Scientist: The target is UPF0758 protein Plut_0598, from Chlorobiaceae.

Target sequence: MRIHDLDPENRPRERFLSSGPSALSSAELLALVLRSGTRHLNIVDTCQRIIAENGLERLASMTLGELQKTPGIGQAKAMQIVAIFELNNRLHHTRNTNRRVQGAKDVFEYMSGRIPDETQEHLFVLHLNTKNQVTKCVRVTVGTLNASLIHPREVFKSAIRESAHAIILVHNHPSGDTEPSNADRQVTTLLKQASAVIQIDLLDHVIIGKTSWFSFRESNLLG

Starting binder: MSEDLEEWQAEVLRRLRRLARRRGGRAARYLRILENPEVFMIIASIMTREEFFELLERRARRRRR

The predicted pose of the binder on its target:
Amino acid sequence: MRIHDLDPENRPRERFLSSGPSALSSAELLALVLRSGTRHLNIVDTCQRIIAENGLERLASMTLGELQKTPGIGQAKAMQIVAIFELNNRLHHTRNTNRRVQGAKDVFEYMSGRIPDETQEHLFVLHLNTKNQVTKCVRVTVGTLNASLIHPREVFKSAIRESAHAIILVHNHPSGDTEPSNADRQVTTLLKQASAVIQIDLLDHVIIGKTSWFSFRESNLLG
Amino acid sequence: MSEDLEEWQAEVLRRLRRLARRRGGRAARYLRILENPEVFMIIASIMTREEFFELLERRARRRRR
């Protein structure tokens, strides 16, 4: 082992700065967190071993005692590992719990990470229960959005089948521009009228951009 | 819209006009909405004629339950 190779933190740290966290392995990411204020021989290798032997899922459930049986992992590092996965569990619980929708910002946040190919337009229908919690996200169309691609019957058939109390329409514009088209406006009016007869409220239509959204309800365009 | 669908819509509108004269309110609102043939076609694509008439009867008679 050369003197330059004795500090593995420098290589993962350099790649993090130049190429971002996605360029690092799980072991390298863990090693960055576990590095104390002193140089540690083989911290990356220790993280590789514990991840290879257990996998991330098992590692996330290991106790302080179990973790400390790993050579190179004392009480301090074991606590760091437990804390990382506890924070992740809390974040995961928030994302997977039925979110209550109070406004279009909540819809925008809910859709984060749920649009599979942002280079195409997708239309989704969110089903809501009587507490305005999202119970299901149904994808209806893929491709260029226009009035002929929004099939009003497909929107309501799934909501009726699933016994939804209310729905929210969501679609993305790959361009990032959230201004509604004339087709978007016409379809929204039509669906709002149908919803009144069917007794499944259309609460909003939200257009998702990269960092912003447009809400028909909040813009007084829902009818 | 087919002639069968137009006839169905006409029957629905006739029934709603009668209900609106007797009850007003909700029946009058449904009349205005269902005069739009695009809305009517959506409803017709989702449920049968029998299901739709039953829905209208329940909505119009709510207080008699």

All structures and outcomes here are computed, without experimental confirmation.

Which direction does binding move with the binder mutations D4E, A27G and R63A?

Colleague: Downward, in the prediction, so the start remains the incumbent. These positions, in helix 1, helix 2 and a loop, make no lasting target contact before or after. Binder Asn36 gains a hydrogen bond to target Gln193, so the contacts leave the decline unexplained.

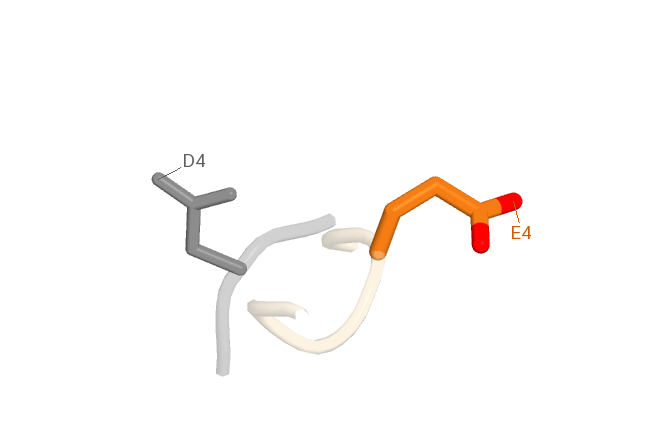
D4E, with no target residue near enough to draw; close-ups show old side chains gray, new ones orange and target residues blue. In every panel, a dashed line is a polar contact in that particular model; the discussion ignores those that don't recur across predictions.

Scientist: Tell me whether R29V with Y30G affects binding.

Colleague: It seems to: predicted binding weakens sharply, and no reliable pose emerges. In helix 2, Arg29 only grazes target Ala196, but Tyr30 rests on target Val197 and hydrogen-bonds to Gln199. Glycine can do neither with a side chain and may loosen the helix, though either mutation could contribute.

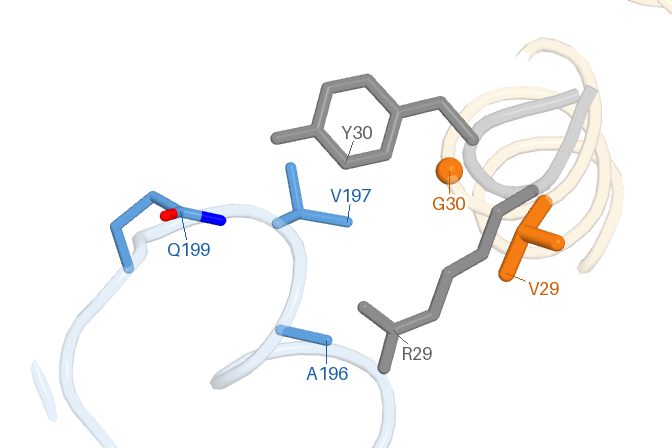
Y30G and R29V, with target Ala196, Val197 and Gln199.

Scientist: Characterise the effect of L5E, M41L and S45G.

Colleague: Favourable: predicted binding improves, and this becomes the incumbent. In helix 3, Leu41 meets target Leu149 and forms a backbone hydrogen bond to Arg153, where methionine had no stable contact. Ser45 lay against target Arg153; glycine only brushes it and Lys157, perhaps making room. Position 5 stays off the interface.

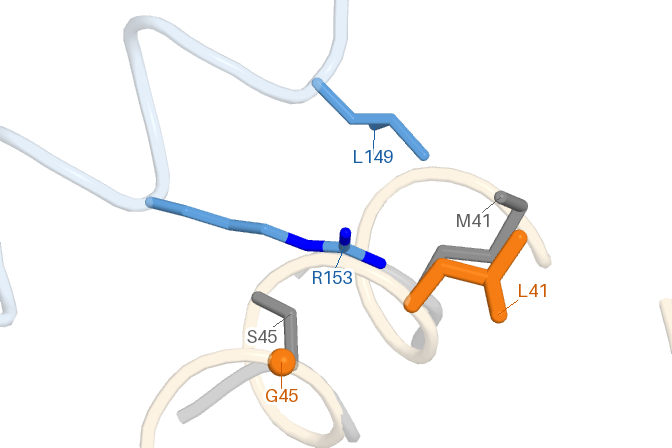
S45G and M41L, with target Leu149 and Arg153.

Scientist: Estimate whether R29F with E38F improves, impairs or maintains binding.

Colleague: The prediction is that it impairs binding. Phe29 presses on target Ala196, and Phe38 adds target Leu149 to glutamate's contact with Leu190. Binder Ile43 gains target Ala194, but binder Ile33 loses Val197. The rings may shift the binder unfavourably.

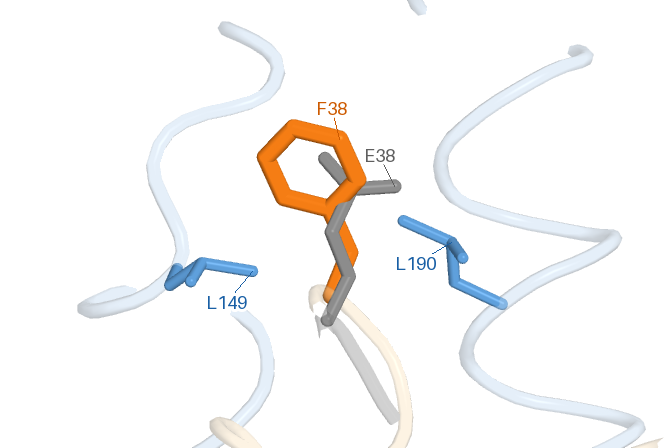
E38F, with target Leu149 and Leu190.

Scientist: Sort N36Q with R59W: stronger binder, weaker binder or no change.

Colleague: A much weaker binder, as modelled. Loop residue Gln36 hydrogen-bonds to target Gln193, which asparagine only skimmed, but binder Val39 loses that neighbour. In helix 4, Trp59 sits on target Val197 instead of arginine's partner, Gln199. That polar edge may suit a polar side chain better.

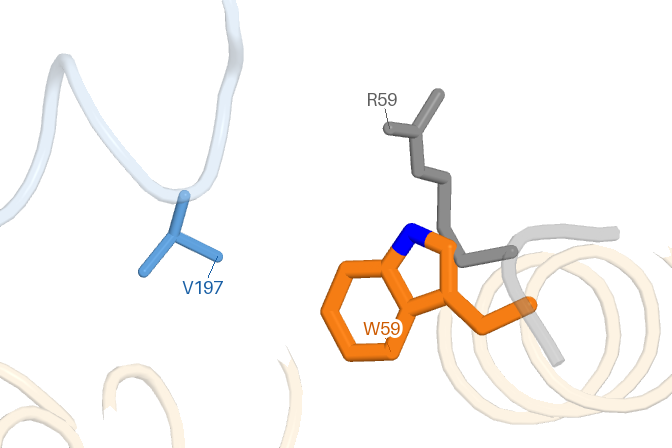
R59W, with target Val197.

Scientist: Which way does binding move with V39F and I46S?

Colleague: Steeply downward in the prediction, with no dependable pose. Both lie in helix 3: Val39 touches target Gln193 and Ala194, while Ile46 spans target Arg153, Phe156, Lys157, Ile160 and Ile198. A ring may crowd the first site, or a hydroxyl may suit the largely oily second one poorly.

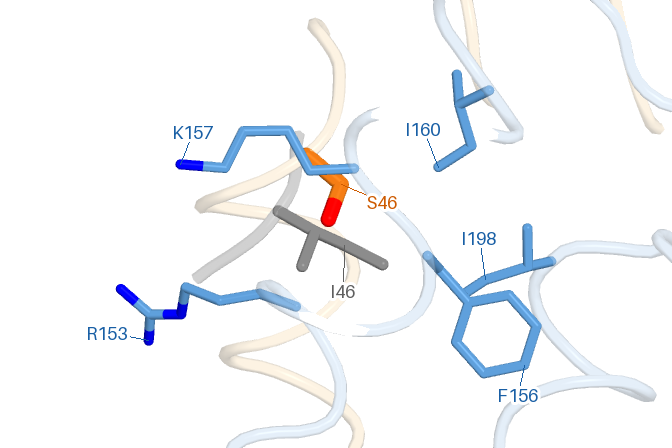
I46S, with target Arg153, Phe156, Lys157, Ile160 and Ile198.

Scientist: Do R29Y and L55A affect binding?

Colleague: They seem to: computed binding falls greatly, and the pose is uncertain. Arg29 scarcely reaches target Ala196, and Leu55, in helix 4, lightly touches target Val197 and Ile198. Such faint contacts don't explain so large a drop.

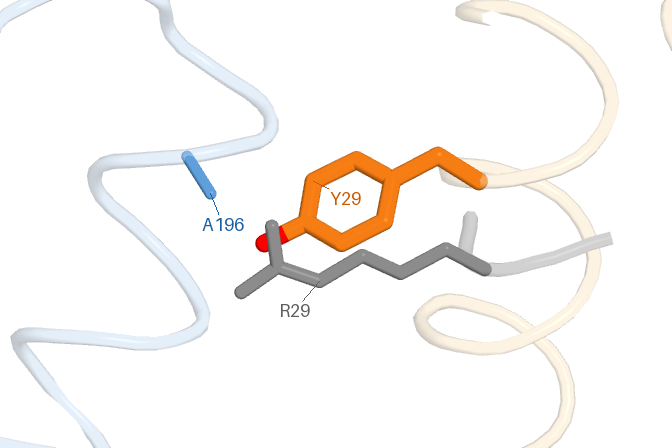
R29Y, with target Ala196.

Scientist: Characterise R29E with I46A.

Colleague: Favourable: predicted binding improves, giving a new incumbent. Glu29 leaves target Ala196, and Ala46 keeps only Phe156 from isoleucine's broad patch. Binder Leu41 loses its hydrogen bond, but binder Ile42 gains target Phe156, Leu191 and Ala194. A small, nonpolar residue at 46 may let helix 3 settle closer.

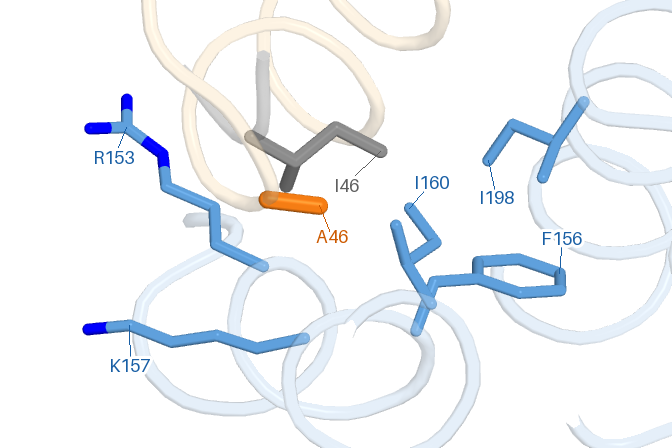
I46A, with target Arg153, Phe156, Lys157, Ile160 and Ile198.

Scientist: What is your estimate for I43V with R59Q?

Colleague: They likely improve predicted binding, and both are kept. Val43, in helix 3, retains isoleucine's contacts with target Ala194, Val197 and Ile198 using less bulk. Gln59 touches target Gln199 more lightly than arginine did. A snugger fit is possible, but the contacts show no clear cause.

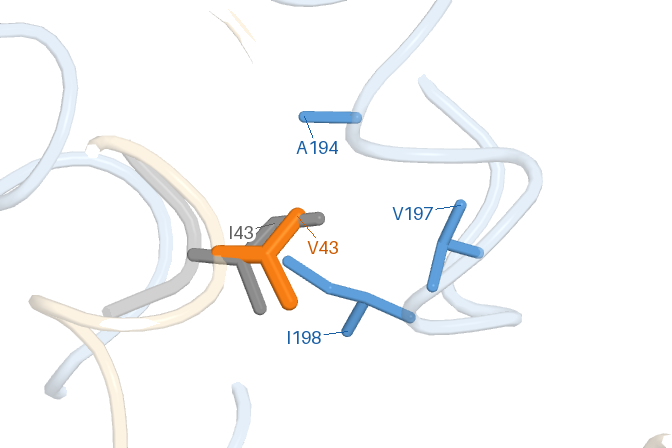
I43V, with target Ala194, Val197 and Ile198.

Scientist: Which bin takes E38V with L55Y?

Colleague: Weaker binder, by prediction. Val38 lies against target Leu190, as glutamate did. Tyr55 trades leucine's hold on target Val197 for contact with Ile198 and a hydrogen bond to its backbone, which may be a poor exchange.

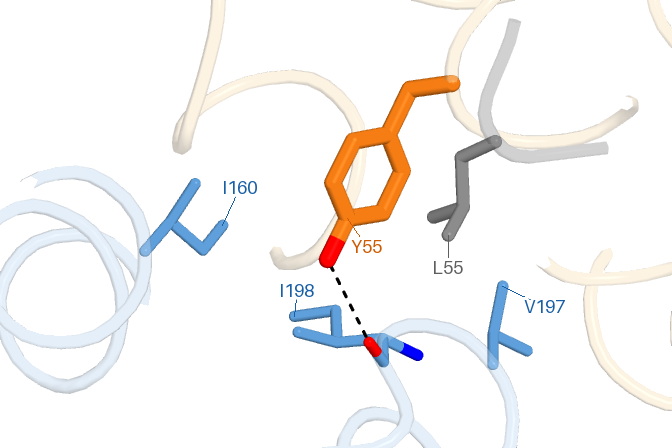
L55Y, with target Ile160, Val197 and Ile198.

Scientist: Where does binding go with G45A and L55A?

Colleague: Downward, as computed. Ala45 meets target Arg153 more firmly than glycine, and binder Leu41 also leans on it. Ala55 loses target Val197, again suggesting that this contact matters, though crowding at 45 could contribute.

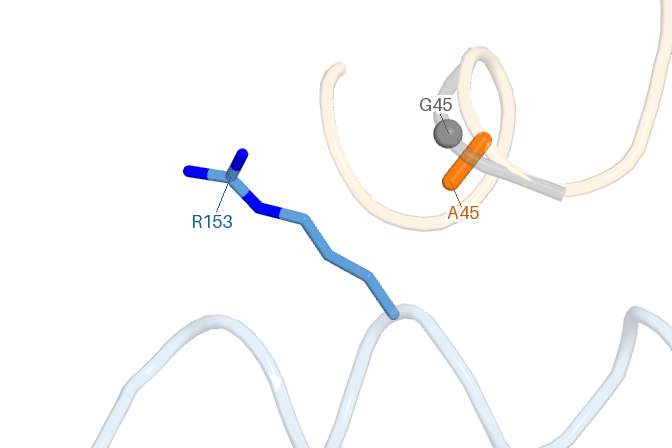
G45A, with target Arg153.

Scientist: Tell me whether R26V, V39A and L41Y affect binding.

Colleague: They seem to: predicted binding weakens greatly. In helix 2, Val26 loses arginine's slight touch on target Gln199. Tyr41 engages target Arg153 more closely than leucine, with a backbone hydrogen bond. Ala39 gives up target Gln193 and Ala194 and hardly reaches Leu190, plausibly leaving a central gap.

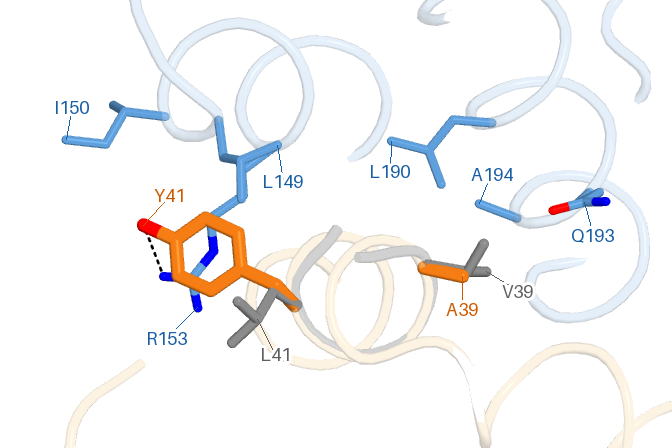
V39A and L41Y, with target Leu149, Ile150, Arg153, Leu190, Gln193 and Ala194.

Scientist: Characterise Y30L with L55M.

Colleague: Favourable: modelled binding improves, and this is the new incumbent. Both positions still cover target Val197, although Leu30 lacks tyrosine's hydrogen bond to Gln199. Binder Arg26 and Gln59 now hydrogen-bond to the backbones of target Ala196 and Val197, respectively. Removing the ring may let them approach.

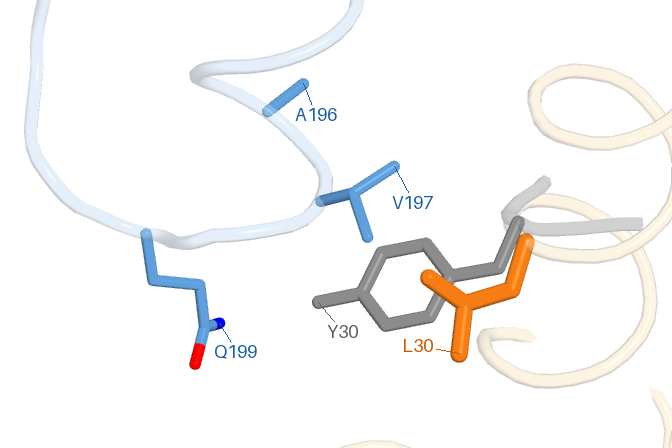
Y30L, with target Ala196, Val197 and Gln199.

Scientist: Do R26V and V43F improve, impair or maintain binding?

Colleague: They are predicted to impair it severely. Val26 cannot make arginine's hydrogen bond to target Ala196. Phe43 keeps valine's neighbours, but binder Ile42 loses target Leu191 and Ala194, and binder Ala46 loses Phe156. The ring may prop helix 3 away, despite added contacts at binder Leu41 and Met55.

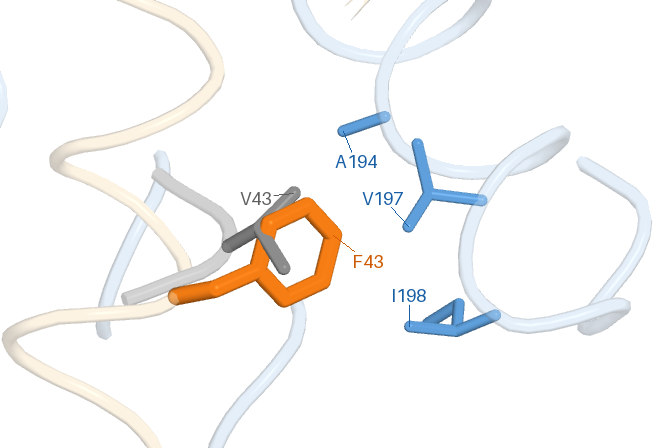
V43F, with target Ala194, Val197 and Ile198.

Scientist: Sort I42L with Q59D.

Colleague: A far weaker binder, in the prediction. Leu42 meets the same target residues as isoleucine. Asp59 loses glutamine's hydrogen bonds to target Gln199 and the Val197 backbone, although binder Arg26 picks up both partners. Aspartate is shorter and cannot donate to a backbone carbonyl, which may matter, as may leucine's different branching.

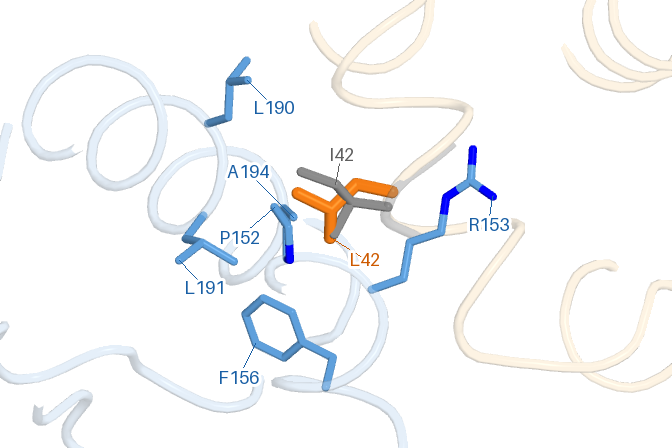
I42L, with target Pro152, Arg153, Phe156, Leu190, Leu191 and Ala194.

Scientist: Which design is best overall?

Colleague: The incumbent carrying L5E, R29E, Y30L, M41L, I43V, S45G, I46A, L55M and R59Q. Its predicted binding is far better than the start's, and its modelled interface is confident.

Final binder: MSEDEEEWQAEVLRRLRRLARRRGGRAAELLRILENPEVFLIVAGAMTREEFFEMLERQARRRRR

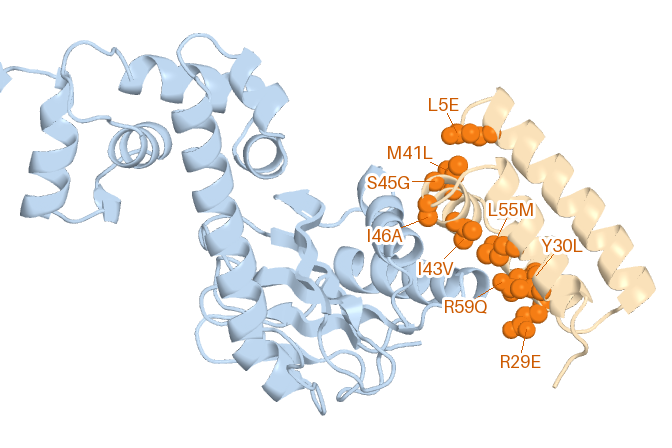
The final complex, target pale blue and binder pale orange, with side chains that differ from the start as orange spheres.

Scientist: What does this target want from a binder?

Colleague: The predictions favour a close, mostly aliphatic fit. In binder helix 3, Ile42 sits among target Pro152, Phe156, Leu190, Leu191 and Ala194, flanked by compact Val39 and Val43, with small residues at 45 and 46. Binder Leu30, Ile33, Leu34 and Met55 surround target Val197. At the edge, they favour long hydrogen-bond donors: binder Arg26, Gln59 and Arg62 reach the backbone of target Ala196 and Val197, and Gln199.

They disfavour new aromatic rings at the interface, alanine at 39 or 55, glycine at 30, serine at 46, valine at 26 and aspartate at 59. Every step combines mutations, so these individual preferences remain inferences.